Side-chain changes in a minibinder against a DUF4314 protein

The starting design was a helical minibinder of 74 residues, set against a DUF4314 domain-containing protein from Bacillota. It met the target with its first and fourth helices and the loop leading into the fourth. All structures and outcomes here were computed, and only experiments could confirm them.

Target sequence: MNNFPSKDTVERIRKQYPTGTRVELVHMNDPYSKLRPGDQGTVDFVDDTGTIFCSWDIGSSLGVVYGEDAVRKL

Starting binder sequence: SMTVEEKLENYAKVFKNKGVPFEEVVEVIRKGKGKSYEEIAKALHELMKKHGVILSVKKIQLAFALLIDLVLSQ

The two are predicted to dock like this:
């Protein structure tokens, strides 16, 4: 079963991905997603489960779930 | 140290950006009180699909687990 990260880990993610951070998609684990690796977006916020909610330039609004999806900073 | 209201506003913005009315999201979750997270996520999947947004049930369950908890604890 997927375990959500610790509070300390979530706070590190928040410090790394403040609102407005530009990111590039590395991996999106959802068969319905139109997003592709390399698509770019902007961080909206990080919630207490460590999900990074982004507004993607192609018009999608899709969260980056800890342990399932991956992004990197631009 | 965010309040419940501030956390809910973050999610409201996510759904606004998706074009999904947040009041409908909240109502779907409330109607699901006593059901599993998977059952609530399936209902959210149908609501989002109605508004032209398609995410897998698994993604909804993982990305919005905290939102479900926040709404049902009110």
């Amino acid at each position: 079963m997927n375990n959500f990260p610790s509070k300390d880990t979530v706070e590190r993610i928040r410090k790394q991905y403040p609102t407005g951070t530009r990111v590039e998609l590395v991996h999106m684990n959802d068969p319905y997603s139109k997003l592709r690796p390399g698509d770019q977006g902007t961080v909206d916020f990080v919630d207490d489960t460590g999900t990074i909610f982004c507004s993607w330039d192609i018009g999608s609004s899709l969260g980056v779930v800890y342990g399932e999806d991956a992004v990197r900073k631009l | 140290s965010m309040t419940v209201e501030e956390k809910l506003e973050n999610y409201a913005k996510v759904f606004k950006n998706k074009g999904v009315p947040f009041e409908e999201v909240v109502e779907v979750i409330r109607k699901g009180k006593g059901k599993s997270y998977e059952e609530i996520a399936k209902a959210l999947h149908e609501l989002m699909k109605k508004h032209g947004v398609i995410l897998s049930v698994k993604k909804i369950q993982l990305a919005f687990a905290l939102l479900i908890d926040l709404v049902l604890s009110q």

Helix 1 laid N10, Y11 and V14 across a strand surface formed by the target's F45, D47 and F53, while its K7 paired with target D48. The binder's loop rested on target D30, Y32 and L62. Helix 4 offered K58 and K59 to the target's acidic E68 and D69, and farther along it touched target F4, D48, F53 and V65. This design was the first parent, and a variant replaced the parent only if it was predicted to be better.

N10Y, in helix 1, was predicted to be strongly deleterious. The asparagine had rested against target F45, and the tyrosine did the same. A large ring may be hard to accommodate there, but the contacts did not explain so large a loss.

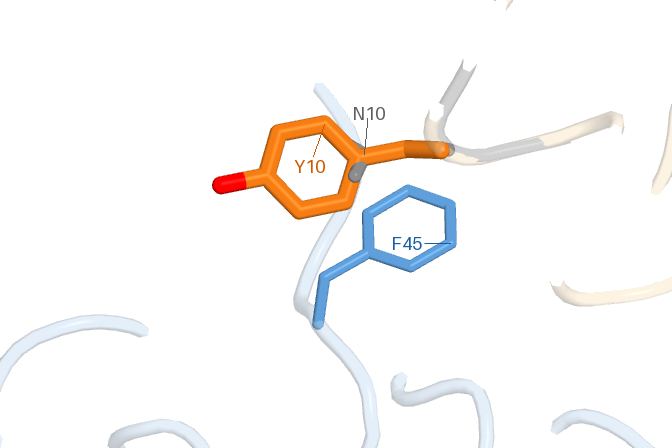
N10Y beside target F45, with the old side chain in gray, the new one in orange and the target in blue. In every panel, a dashed line is a polar contact in that particular model; the discussion ignores those that don't recur across predictions.

N10L, at the same position, was predicted to be neutral. Leucine is close to asparagine in size and kept the contact with target F45. Making that contact more hydrophobic apparently added little, and the parent kept N10.

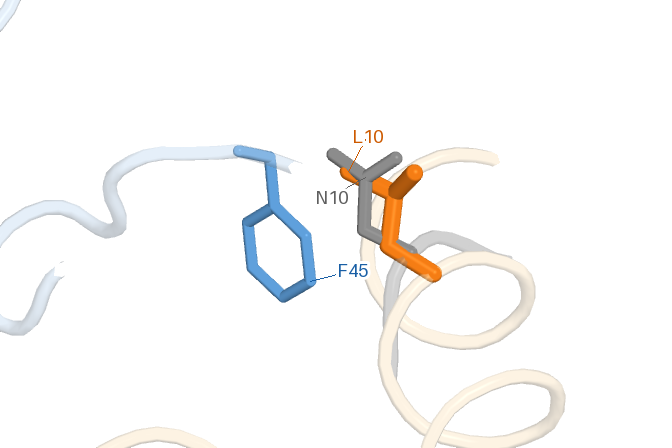
N10L beside target F45.

With L66H, in helix 4, the modelled interface improved. Leucine had lain against target D48 with nothing to offer its carboxylate. Histidine preserved the packing and added a hydrogen bond to D48, so the gain probably came from giving a charged group a polar partner. This variant became the parent.

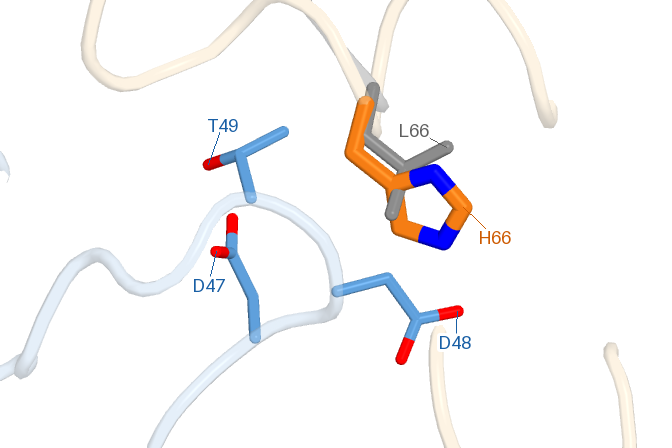
L66H with target D47, D48 and T49.

Changing the binder's L62 in helix 4 to tyrosine, L62Y, made the modelled interface deteriorate. The leucine sat among target F4, V65 and E68. Tyrosine kept these neighbours and reached target N2, and binder H66 gained contact with target D47, but the backbone hydrogen bond from binder V14 to target S61 was lost. The larger ring may have shifted the binder's seating. Leucine stayed.

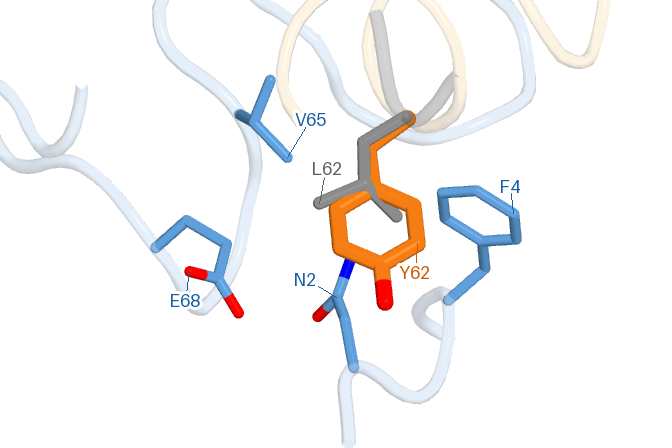
Binder L62Y among target N2, F4, V65 and E68.

The combination of N10M in helix 1 with L62I and A63H in helix 4 was predicted to be highly deleterious. In the parent, binder N10 touched target F45, binder L62 lay against target F4, V65 and E68, and binder A63 only grazed target D47, T51, F53 and V65. The variant could not be placed reliably on the target, which left no new contacts to interpret and no single change to blame. It was discarded.

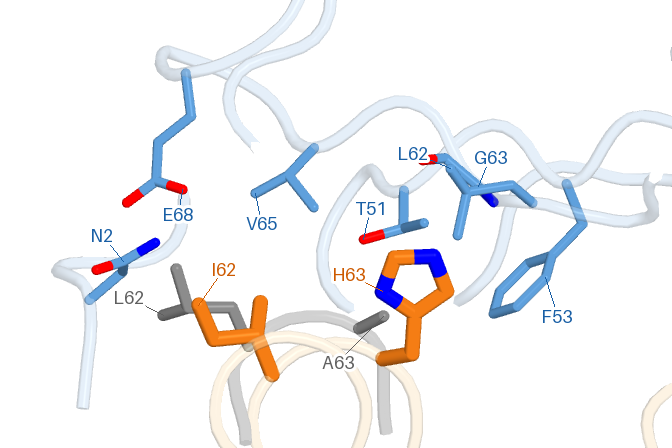
Binder L62I and A63H, with target residues including F53, L62, V65 and E68.

The modelled interface deteriorated with V14E, in helix 1. Valine had covered target F45 and F53. Glutamate still touched both rings, but it brought a negative charge close to target D44, and the backbone hydrogen bond to target S61 disappeared. Repulsion and a carboxylate against an aromatic patch are plausible costs, which a new bond from binder K18 to target S61 did not offset. The parent kept V14.

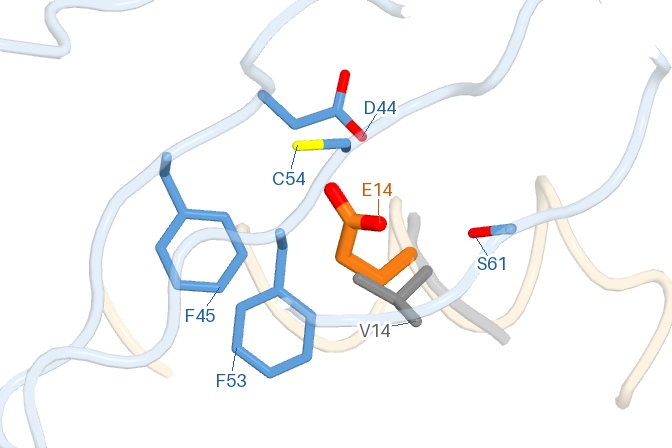
V14E near target D44, F45, F53 and S61.

A variant carrying V14K in helix 1, L55I in the loop and K59S in helix 4 was predicted to be severely deleterious. It had no dependable bound arrangement and was dropped. The changes put a charge where valine had met target F45 and F53, reshaped the side chain resting on target L62, and removed the lysine that paired with target D69. Any of these could have contributed.

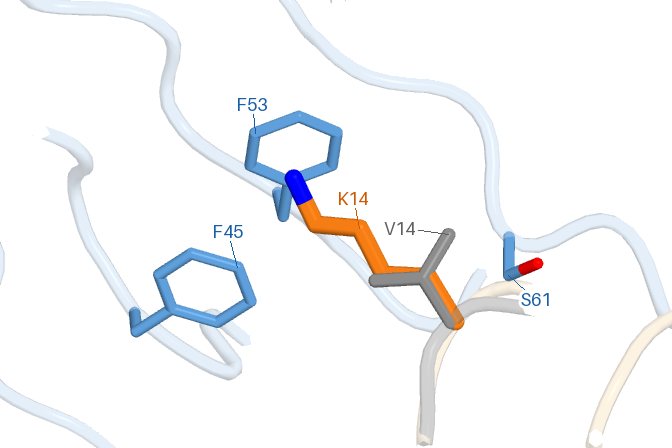
V14K with target F45, F53 and S61, the variant laid onto the parent's pose.

K7Y, in helix 1, was predicted to be strongly beneficial. Lysine had formed a salt bridge with target D48. Tyrosine hydrogen-bonded to both R14 and D48 of the target and lay against its F45 and D47. Elsewhere, binder M2 reached target F45 and binder N17 gained hydrogen bonds to target S61. Tyrosine probably suited this site because its ring can cover surface while its hydroxyl both donates and accepts hydrogen bonds. The variant became the parent, now carrying Y7 and H66.

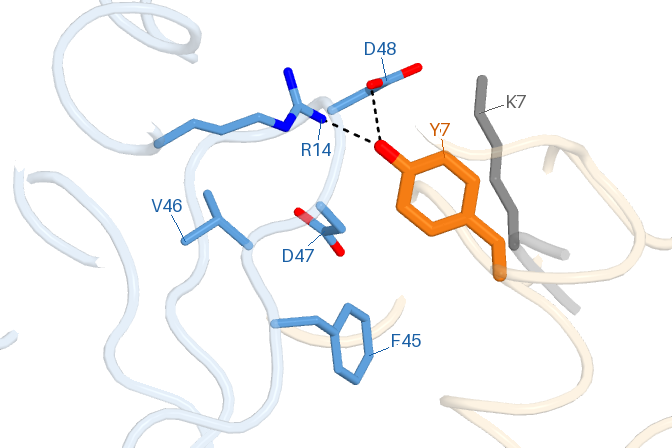
K7Y with target R14, F45, D47 and D48.

For A63M, in helix 4, the prediction was neutral. Alanine had scarcely reached the target, whereas methionine extended onto target F53, L62, G63 and V65. Filling such a space looks attractive, but the cost of ordering a flexible side chain may have cancelled the benefit. The parent was retained.

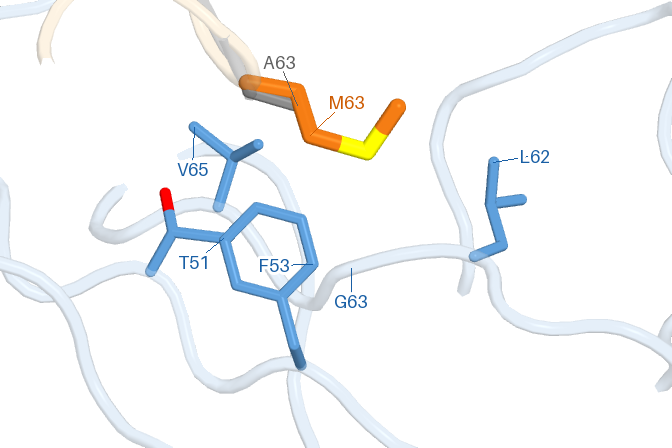
A63M facing target F53, L62, G63 and V65.

Combining A63M with V53A in the loop and S73A in helix 4 left the modelled interface about as good as the parent's. Binder positions 53 and 73 made no lasting contact with the target before or after. Methionine met target F53, L62 and G63, while binder V14 and N17 each lost a hydrogen bond to target S61. This set was not adopted.

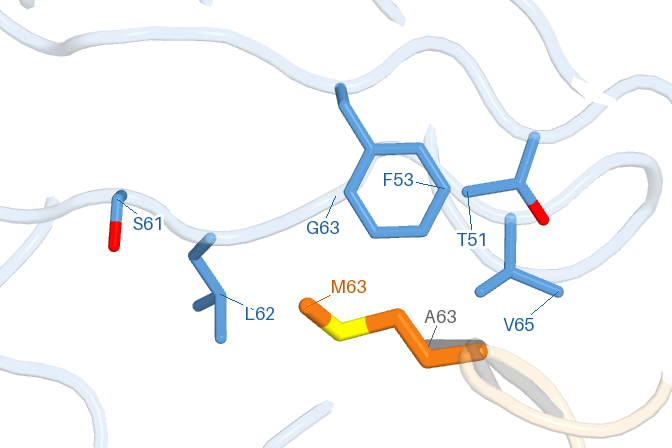
A63M in the combined variant, with target F53, S61, L62 and G63.

Y11H and N17Y in helix 1, together with H66N in helix 4, made the modelled interface deteriorate sharply. All three replaced hydrogen-bonding residues: Y11 had bonded to target D47 while lying on F45 and F53, N17 to target S61, and H66 to target D48. No trustworthy placement emerged for the variant, and it was dropped. Disturbing several polar anchors at once may have been too much, though their shares could not be separated.

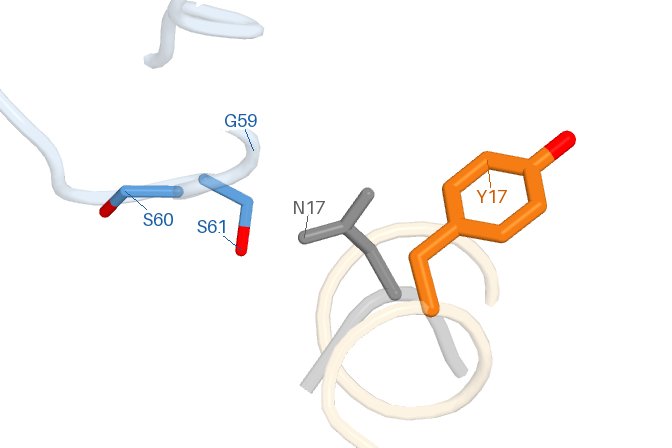
N17Y near target G59, S60 and S61, the variant superimposed on the parent's pose.

A65I, in helix 4, was predicted to be deleterious. Alanine already touched target F4, and isoleucine added target T49. Over in helix 1, however, binder N17 lost both its packing and its hydrogen bonds with target S61. That suggests the branched side chain tilted the binder, gaining a local contact at the expense of distant ones. Alanine stayed.

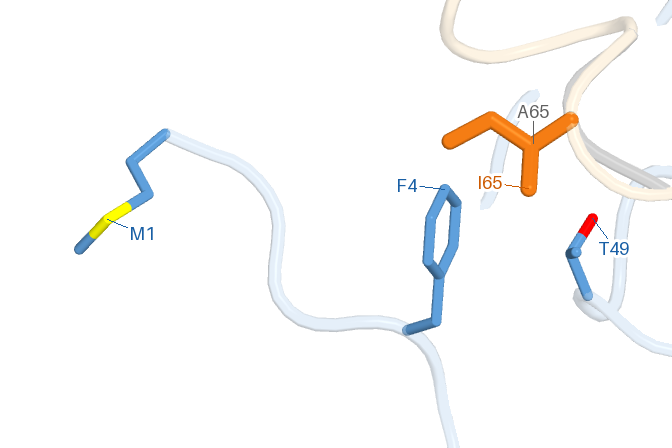
A65I beside target M1, F4 and T49.

The charge reversal K18D, in helix 1, came out neutral in the prediction. Lysine had only brushed target S61 and L62, while aspartate hydrogen-bonded to the backbone of the former and packed against the latter. Binder V14 traded its hydrogen bond to target S61 for packing, and binder N17 lost its bond to that residue's backbone. Gains and losses seemed to balance, and the parent stood.

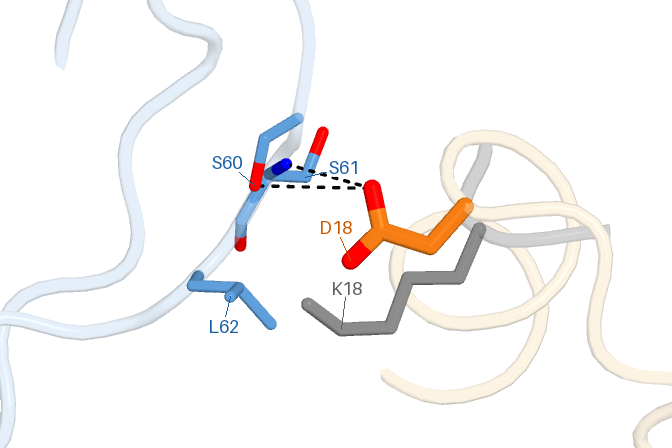
K18D with target S60, S61 and L62.

A43S, in helix 3, was predicted to be neutral. Neither side chain had a persistent contact with the target, so the added hydroxyl had no obvious way to help. The change was not kept.

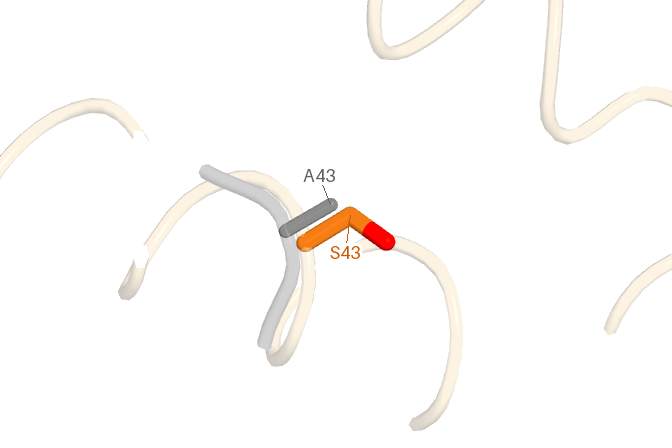
A43S, with no target residue near enough to draw.

When K18D in helix 1, I54V in the loop and A63M in helix 4 were made together, the modelled interface improved. Where lysine had hardly touched, D18 hydrogen-bonded to target S60 and the backbone of S61. V54 kept isoleucine's contact with target Y32, and M63 filled the space over target F53, L62, G63 and V65. Binder L55 also reached target S33 and binder K59 bonded to the backbone of target N29, although binder V14 and N17 each gave up a bond to target S61. K18D and A63M had each been neutral alone, and I54V was never tried alone, so the gain could be assigned only to the set. All three passed into the new parent.

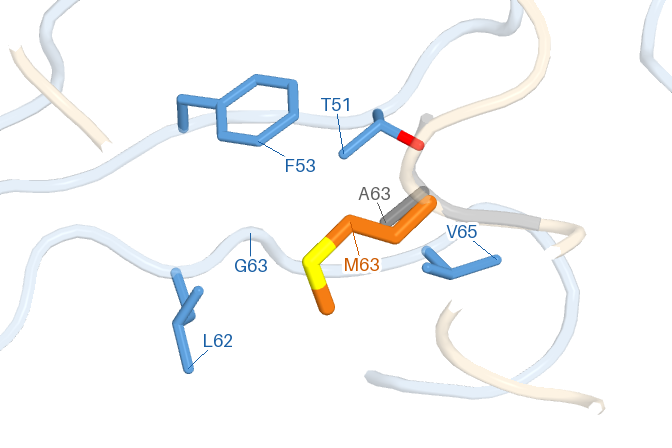
A63M in this variant, with target T51, F53, L62, G63 and V65.

Y7E in helix 1, with K58L and K59R in helix 4, was predicted to be deleterious. Glutamate gave up tyrosine's packing and hydrogen bonds and placed a like charge near target D48, to which binder H66 also lost its hydrogen bonds. L58 abandoned the salt bridge with target E68. R59 paired with target D30 as well as D69, but this apparently could not make up for the losses. The parent was unchanged.

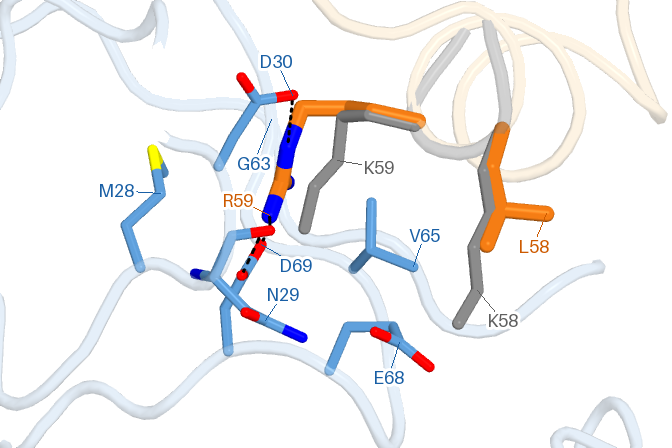
K59R and K58L near target N29, D30, E68 and D69.

With S56I in the loop and K58R and F64M in helix 4, the modelled interface deteriorated. Isoleucine kept serine's backbone hydrogen bond to target D30 and packed against target D30, P31 and Y32, but had no hydroxyl for the side-chain bond. R58 still paired with target E68, and M64 still touched target F53. Packing also slipped between binder Y11 and target D47, and between binder K59 and target D30. The missing hydroxyl is a reasonable suspect, though it was not isolated. None of the changes was kept.

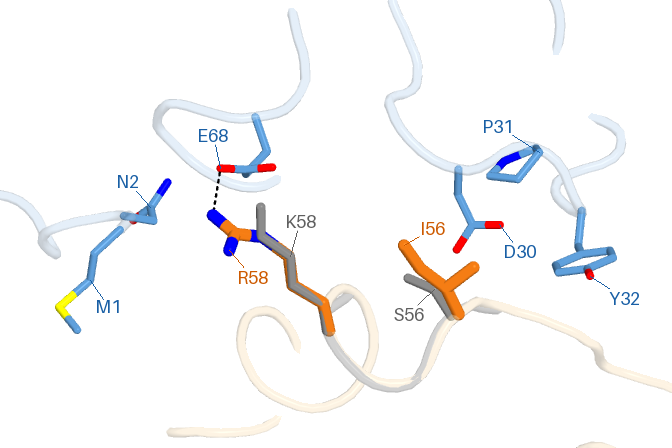
S56I and K58R with target D30, P31, Y32 and E68.

The predicted effect of V4P was neutral. This position near the start of helix 1 had no stable target contact with either residue, and proline is often tolerated in a helix's first turn. Valine was retained.

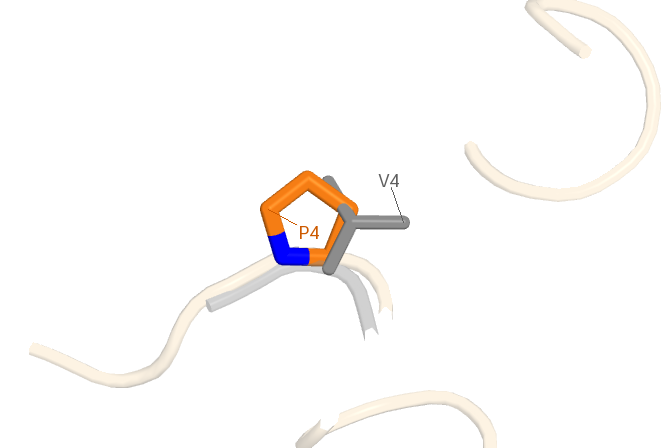
V4P, with no target residue close enough to show.

M63H, in helix 4, was predicted to be strongly deleterious. Histidine touched the same target residues as methionine, F53, L62, G63 and V65, and even hydrogen-bonded to the backbone of G63, while binder D18 lost its hold on target S60. Since alanine and methionine were both tolerated, the likely difficulty was burying a rigid, polar ring in a largely nonpolar site. The parent kept M63.

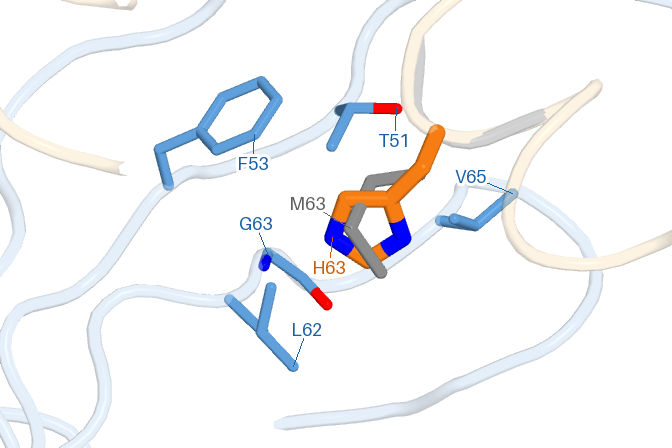
M63H against target F53, L62, G63 and V65.

The best design overall carried K7Y, K18D, I54V, A63M and L66H. Its interface was modelled with confidence and was predicted to be far better than the starting one.

Final binder sequence: SMTVEEYLENYAKVFKNDGVPFEEVVEVIRKGKGKSYEEIAKALHELMKKHGVVLSVKKIQLMFAHLIDLVLSQ

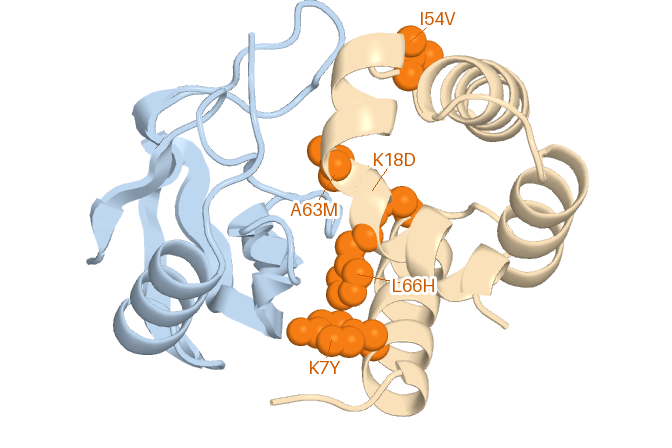
The final complex, with the target in pale blue, the binder in pale orange and the side chains that differ from the start as orange spheres.

Taken together, the predictions favored a binder that covers the target's F45 and F53 while supplying hydrogen bonds to the adjacent D47 and D48. Tyrosine at binder position 7 and histidine at 66 had the clearest support, as each helped alone and each combined packing with hydrogen bonding. Binder Y11 played a similar double role in the model, with nonpolar V14 and F64 completing the cover.

Around that patch, the favored design placed lysines at binder positions 58 and 59 against target E68 and D69, serine at 56 against target D30, and short polar side chains at 17 and 18 against target S60 and S61. Nonpolar residues at binder 54, 55 and 63 met the target's Y32, L62 and their neighbours. These preferences are less certain, since they rested mostly on contacts and combined changes.

The predictions argued against tyrosine at binder positions 10 and 62, a bulky branched residue at 65, histidine at 63, and acidic side chains close to target D44 or, less directly, D48. They favored preserving the fit of both helices, since a larger side chain that touched more of the target locally often came with contacts lost elsewhere.